Client: The target is a DUF6895 domain-containing protein from Streptomyces.

Target sequence: MDGVELLPNRRLAAANAARVVGLDREPGGQPDWDALARATWLGARPEPWAINWITAYAMTHTVFHLTDWGRLPHGLPPDLTAYVRTWLPVWIDIWREVQQWDLVVELLIVGASLDEPYCRPEDWETVAALQHEDGLVPRDGDPVDDDPQERFTDHQHTVVVTAVAGSVALARAAGR

Starting minibinder: GKLTKKEKEIVKIFFDLLEELADFLDEHGDDVEKNPRISKLVKEALGAIKDELDWLEEKLEDDDDDDYDEAKRLRRRLFN

Predicted starting complex, target first:
């Protein structure tokens, strides 16, 4: 497990939390957003084929914090925006093919968070069609367990972030 | 008001995803309540959802629109 992305994203999360509540308006409260962004995996703009499951989630969280989940799309620096715009469609296709649905949903939020949103309705319809009777959206392609506790434990994150994704997508389609 | 074609496409998906969350919370709400980290995640998600439902209902007010009725129905499921 590569822990190098943990600390930079935690700094970004704290910076965004302070921004959301207005603490960045206090004297000396402005973080160096560029320095924080450049310290992340995404900030290095590595070779796009070097991405793996762990660094993909690091990248999605970097985008979420810089843009406040798409509310501030220009929070992602222009060069990082161009890099993500170039490779995101490829990354979505790869992770969709291997049925890593939780990551696919997070990649869809990244697309919705760009200054010019990247959105293919087909990708969103695919995720919505995964639904089970109890509202479960499966985390991945593994068979869904019949035990209610395992269904909750395994899939709660995916269900919640899928609903968040819908909210982000609608806000961006409406020009917000 | 009137939704653009792009907005209509996304609203349909948004409603489907809200239905999924509502169904999940109906089935697993006790487990959510017992887990503070998950409860916080759900509360934050519901906040974002409320903002969009507020926008939809305001935009579609005075329309005889199935989407307005659906937004109100989903609000009741998720917030009551």
């Amino acid at each position: 497990m590569d822990g190098v992305e943990l600390l930079p994203n935690r700094r970004l999360a704290a910076a965004n939390a302070a921004r959301v509540v207005g603490l960045d308006r206090e004297p000396g409260g402005q973080p160096d957003w560029d320095a924080l962004a450049r310290a992340t995996w995404l900030g290095a703009r590595p070779e796009p084929w070097a991405i793996n499951w762990i660094t993909a989630y690091a990248m999605t969280h970097t985008v979420f914090h810089l843009t406040d989940w798409g509310r501030l799309p220009h929070g992602l620096p222009p060069d990082l925006t161009a890099y993500v715009r170039t490779w995101l469609p490829v990354w979505i296709d790869i992770w969709r093919e291997v049925q890593q649905w939780d990551l696919v949903v997070e990649l869809l939020i990244v697309g919705a968070s760009l200054d010019e949103p990247y959105c293919r309705p087909e990708d969103w319809e695919t995720v919505a069609a995964l639904q089970h009777e109890d509202g479960l959206v499966p985390r991945d392609g593994d068979p869904v367990d019949d035990d209610p506790q395992e269904r909750f434990t395994d899939h709660q994150h995916t269900v919640v972030v899928t609903a968040v994704a819908g909210s982000v997508a609608l806000a961006r389609a409406a020009g917000r | 008001g009137k939704l653009t074609k792009k907005e209509k496409e996304i609203v349909k998906i948004f409603f489907d995803l809200l239905e999924e969350l509502a169904d999940f919370l109906d089935e697993h709400g006790d487990d959510v309540e017992k887990n503070p980290r998950i409860s916080k995640l759900v509360k934050e998600a519901l906040g974002a959802i409320k903002d969009e439902l507020d926008w939809l209902e305001e935009k579609l007010e005075d329309d005889d629109d199935d989407d307005y009725d659906e937004a109100k129905r989903l609000r009741r499921r998720l917030f009551n």

Consultant: All structures and outcomes here are computed, not measured, and real binding may differ.

Client: What does the first trial, L21M with F24W, do?

Consultant: The pair is expected to hurt badly. In the binder's first helix, L21 touches target A163, while F24 lies against target G135, L136, F152, Q156 and V159 and makes a backbone hydrogen bond with D134. The variant has no reliable placement. Longer or bulkier side chains may not fit, though either edit could be responsible.

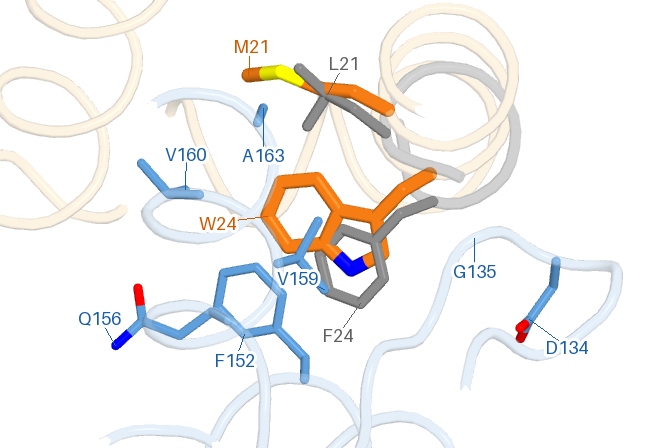
L21M and F24W near target F152, V159 and A163, with old side chains gray, new ones orange and target residues blue. Here and below, any dashes link polar atoms that lie close in one sampled model; a bond that most other predictions lack is treated as absent in the text.

Client: And E7R, early in that helix?

Consultant: It is expected to hurt greatly. E7 rests on target A173 and A174, and with arginine the binding arrangement becomes uncertain. The charge reverses, but those alanine contacts don't explain the loss.

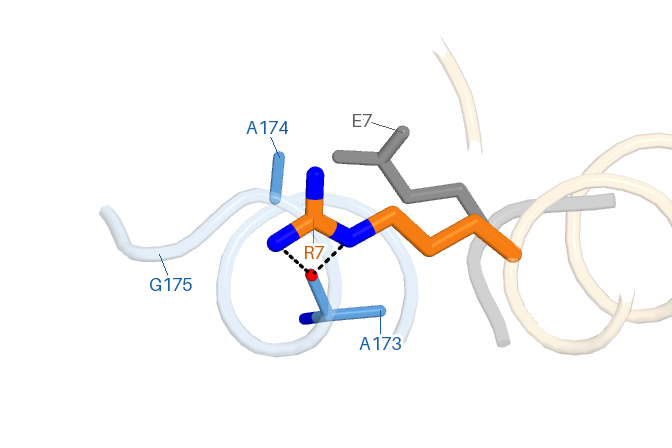
E7R beside target A173 and A174.

Client: What about L21A with D23E?

Consultant: Expect these to hurt considerably. Alanine only grazes target A163, where leucine sat firmly, and E23 loses the faint touch D23 had on the target's 133–135 loop. Binder F24 and L25 gain contacts, but lost nonpolar bulk at 21 may matter more.

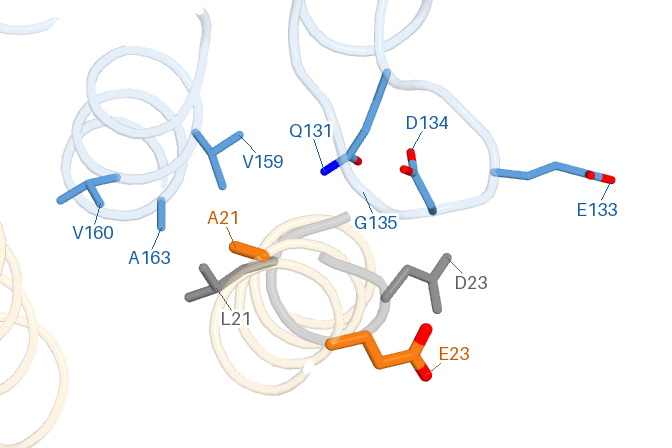
L21A and D23E with target A163 and loop residues E133 to G135.

Client: How do L41A and L56D fare in the second helix?

Consultant: They are expected to hurt severely. The leucines cover target V160 and L170 respectively, and without them no dependable complex emerges. One edit shrinks a hydrophobic contact and the other puts a charge against one, so either could be costly.

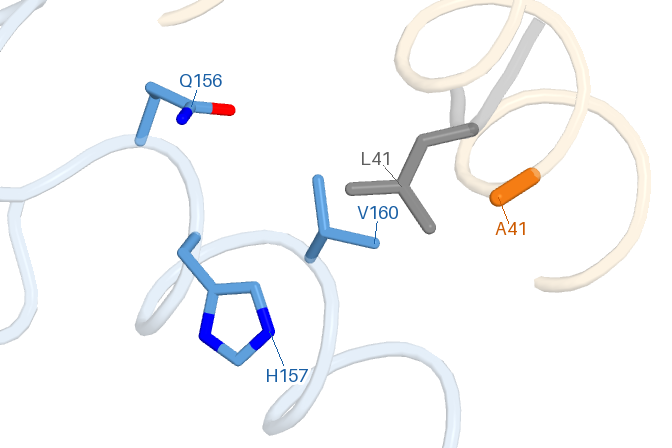
L41A near target H157 and V160.

Client: What happens with F14Y?

Consultant: That is expected to hurt a great deal. F14 lies across target G166, S167 and L170, whereas the tyrosine version cannot be placed with confidence. The added hydroxyl probably lacks room or a partner against this helix.

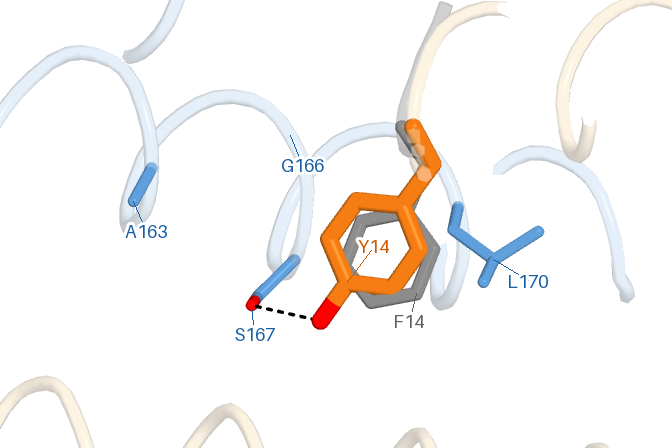
F14Y against target G166, S167 and L170.

Client: And A48W with I49L?

Consultant: This pair is expected to hurt, though less severely. Both original second-helix residues only skim the target. W48 now reaches target W69, R71 and V168, and L49 settles on A163, so added contact alone doesn't account for the result.

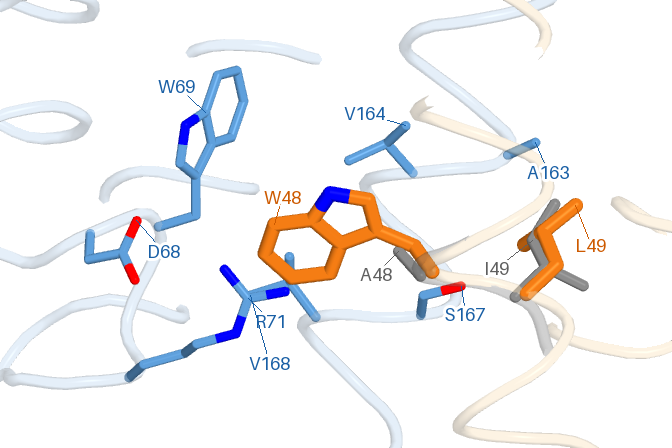
A48W and I49L near target W69, R71, A163 and V168.

Client: What comes of E20Y with W55F?

Consultant: Together they are expected to hurt sharply, leaving the binder's position unresolved. E20 originally meets target Q131 and G135, and W55 covers target L170, A174 and R176. Crowding at 20 or reduced coverage at 55 could be the cause.

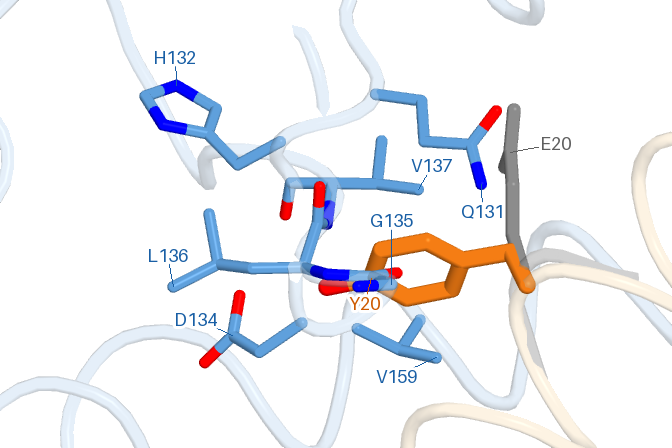
E20Y, overlaid on the earlier design's pose, near target Q131 and G135.

Client: What does E27R do?

Consultant: It is expected to hurt substantially. Both side chains lean on target D134, and a positive charge might seem to suit that aspartate. No salt bridge appears, however, and the contacts leave the drop unexplained.

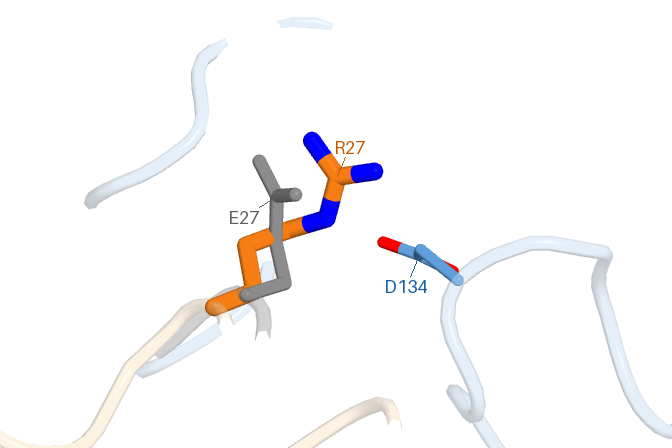
E27R beside target D134.

Client: How about L21H?

Consultant: Histidine is expected to hurt heavily. Leucine's contact with target A163 gives way to an uncertain complex. As a lone edit, it suggests that a polar ring suits this nonpolar spot poorly.

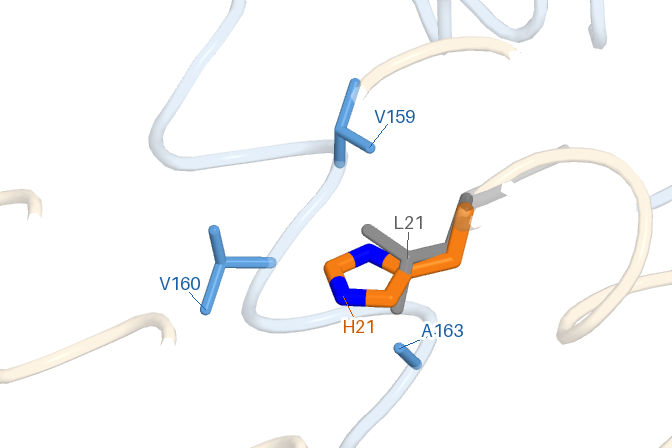
L21H near target V159, V160 and A163.

Client: And E7Q with F14L?

Consultant: The expectation is that they hurt a lot. Q7 keeps target A173 but loses A174, and L14 keeps target G166 and L170 but loses S167. The thinner coverage may matter, though the edits can't be separated.

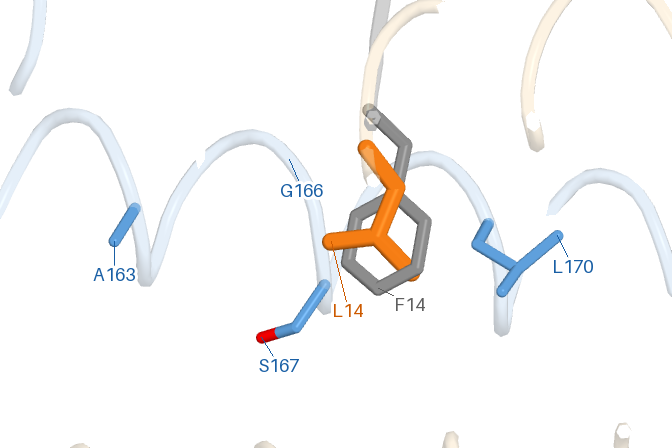
F14L facing target G166, S167 and L170.

Client: What about E7V with V32F?

Consultant: These are expected to hurt badly, with no trustworthy docking. Valine shortens the side chain that met target A173 and A174, while phenylalanine may crowd target F152, which V32 touched. Neither is tested alone.

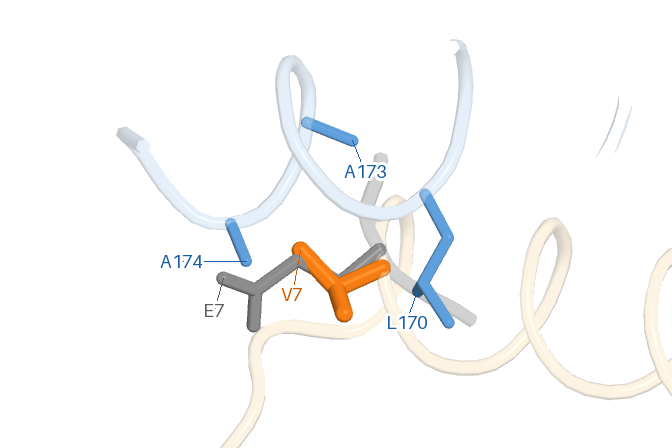
E7V near target A173 and A174.

Client: How does I38Y fare?

Consultant: It is expected to hurt greatly. I38, in the second helix, sits against target F152 and Q156, and the tyrosine variant finds no convincing fit. The ring may simply be too large.

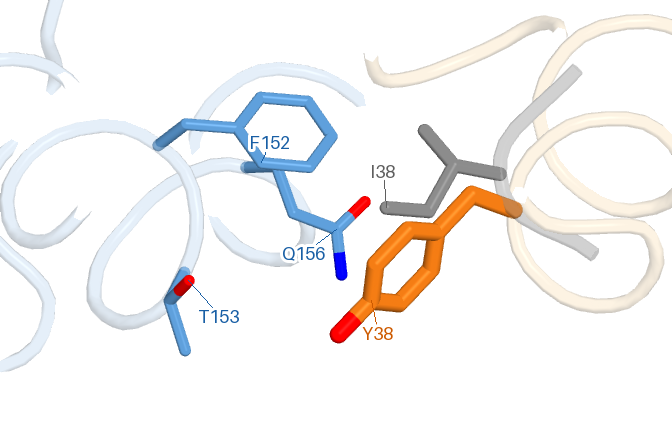
I38Y beside target F152 and Q156.

Client: What happens with H28Y?

Consultant: It is expected to help, and replaces the starting design as the running best. Tyrosine keeps histidine's hydrogen bond to target D134 and its contacts with P148 and F152, while also pressing against D134. Binder D23 and D31 gain hydrogen bonds to target Q131 and Q149 respectively, although E20 slips off target G135. The larger ring seems to suit this partly polar, partly hydrophobic edge.

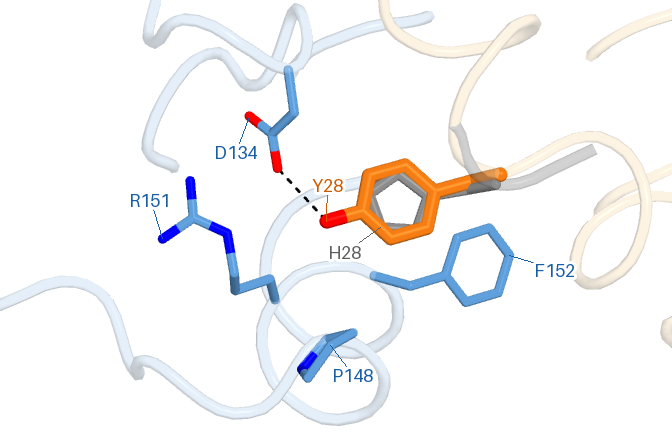
H28Y among target D134, P148 and F152.

Client: On that background, what do D16Q and D51E do?

Consultant: They are expected to help, and both join the running best. Neither aspartate had a lasting target contact. Q16, in the first helix, rests on target A128 and hydrogen-bonds to its backbone, while E51, in the second, brushes target R71 and R176. Extra reach plausibly helps, though the credit can't be divided.

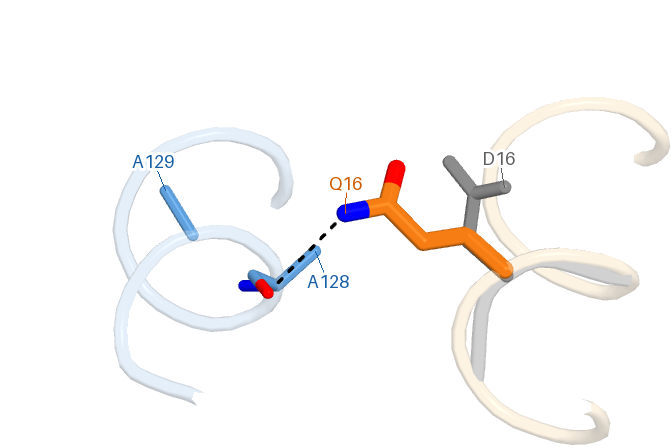
D16Q beside target A128 and A129.

Client: And L21R with E27T?

Consultant: That combination is expected to hurt severely. R21 trades target A163 for hydrogen bonds to the backbone of V159 and V160, and T27 bonds to the backbone of target D134. Meanwhile, binder V11, F24 and L41 lose contact with target L170, L136 and H157 respectively. The new bonds may not repay lost packing and a charge in a nonpolar site.

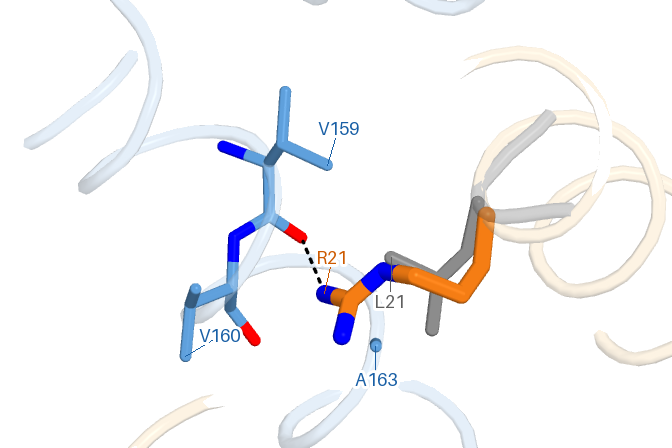
L21R near target V159, V160 and A163.

Client: What about L17F with I38A?

Consultant: The pair is expected to help and is carried forward. L17 touched target A128 and T162, and phenylalanine adds W124, V127 and G166. A38 largely withdraws from target F152 and Q156, while binder N35, in the connecting loop, now meets F152. Fuller coverage at 17 or relief at 38 could explain the gain.

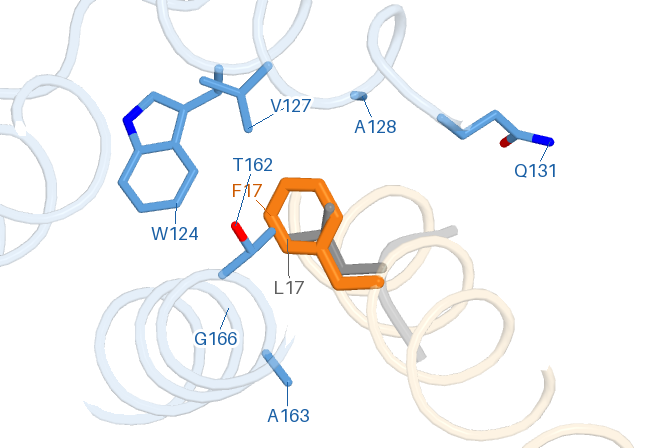
L17F among target W124, V127, A128, T162 and G166.

Client: And F17L with E20D?

Consultant: These are expected to make little difference, so the running best stands. L17 falls back to target A128 and T162, while D20 keeps target Q131 and G135 and adds V137. The edits may offset each other, or phenylalanine may contribute less than its contacts imply.

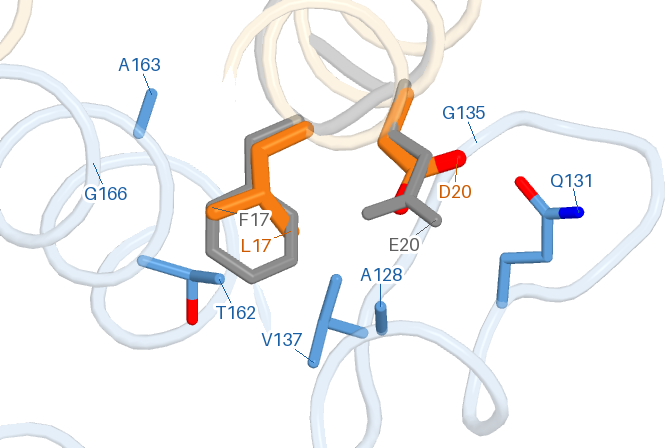
F17L and E20D near target A128, Q131, V137 and T162.

Client: Which design is best overall?

Consultant: The one carrying D16Q, L17F, H28Y, I38A and D51E. It is predicted to be far better than the start, with a confidently modelled interface in which E51 forms a salt bridge with target R71.

Final sequence: GKLTKKEKEIVKIFFQFLEELADFLDEYGDDVEKNPRASKLVKEALGAIKEELDWLEEKLEDDDDDDYDEAKRLRRRLFN

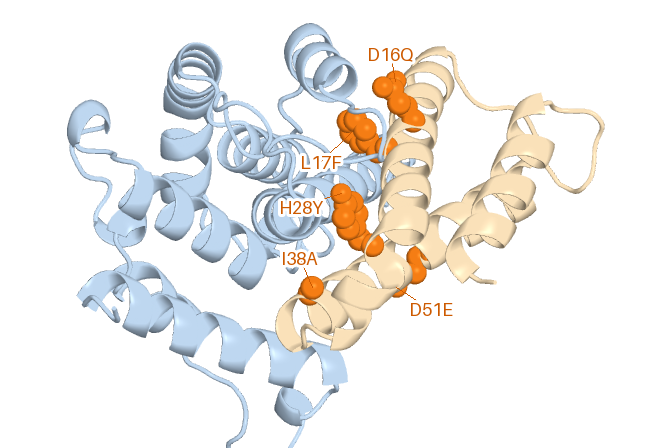
The final complex, with the target pale blue, the binder pale orange and side chains that differ from the start as orange spheres.

Client: What does this target want from a binder?

Consultant: The predictions favor a closely fitted hydrophobic face. On the first helix, that means F14 against target G166 and L170, phenylalanine or leucine at 17 by target A128 and T162, L21 on target A163, and F24 by target F152 and V159. The second helix supports it with L41, W55 and L56, although these and F24 are only changed in pairs.

Around that face, they favor Y28 between target D134 and F152, and Q16 reaching the target backbone at A128. Acidic E51 and E52 pair with target R71 and R176, and a small residue is acceptable at 38.

They disfavor tyrosine at 14 or 38, histidine at 21 and arginine at 7 or 27. Every variant replacing E7, F14, L21 or E27 fares much worse, so those are best kept, and extra contacts alone do not ensure stronger predicted binding.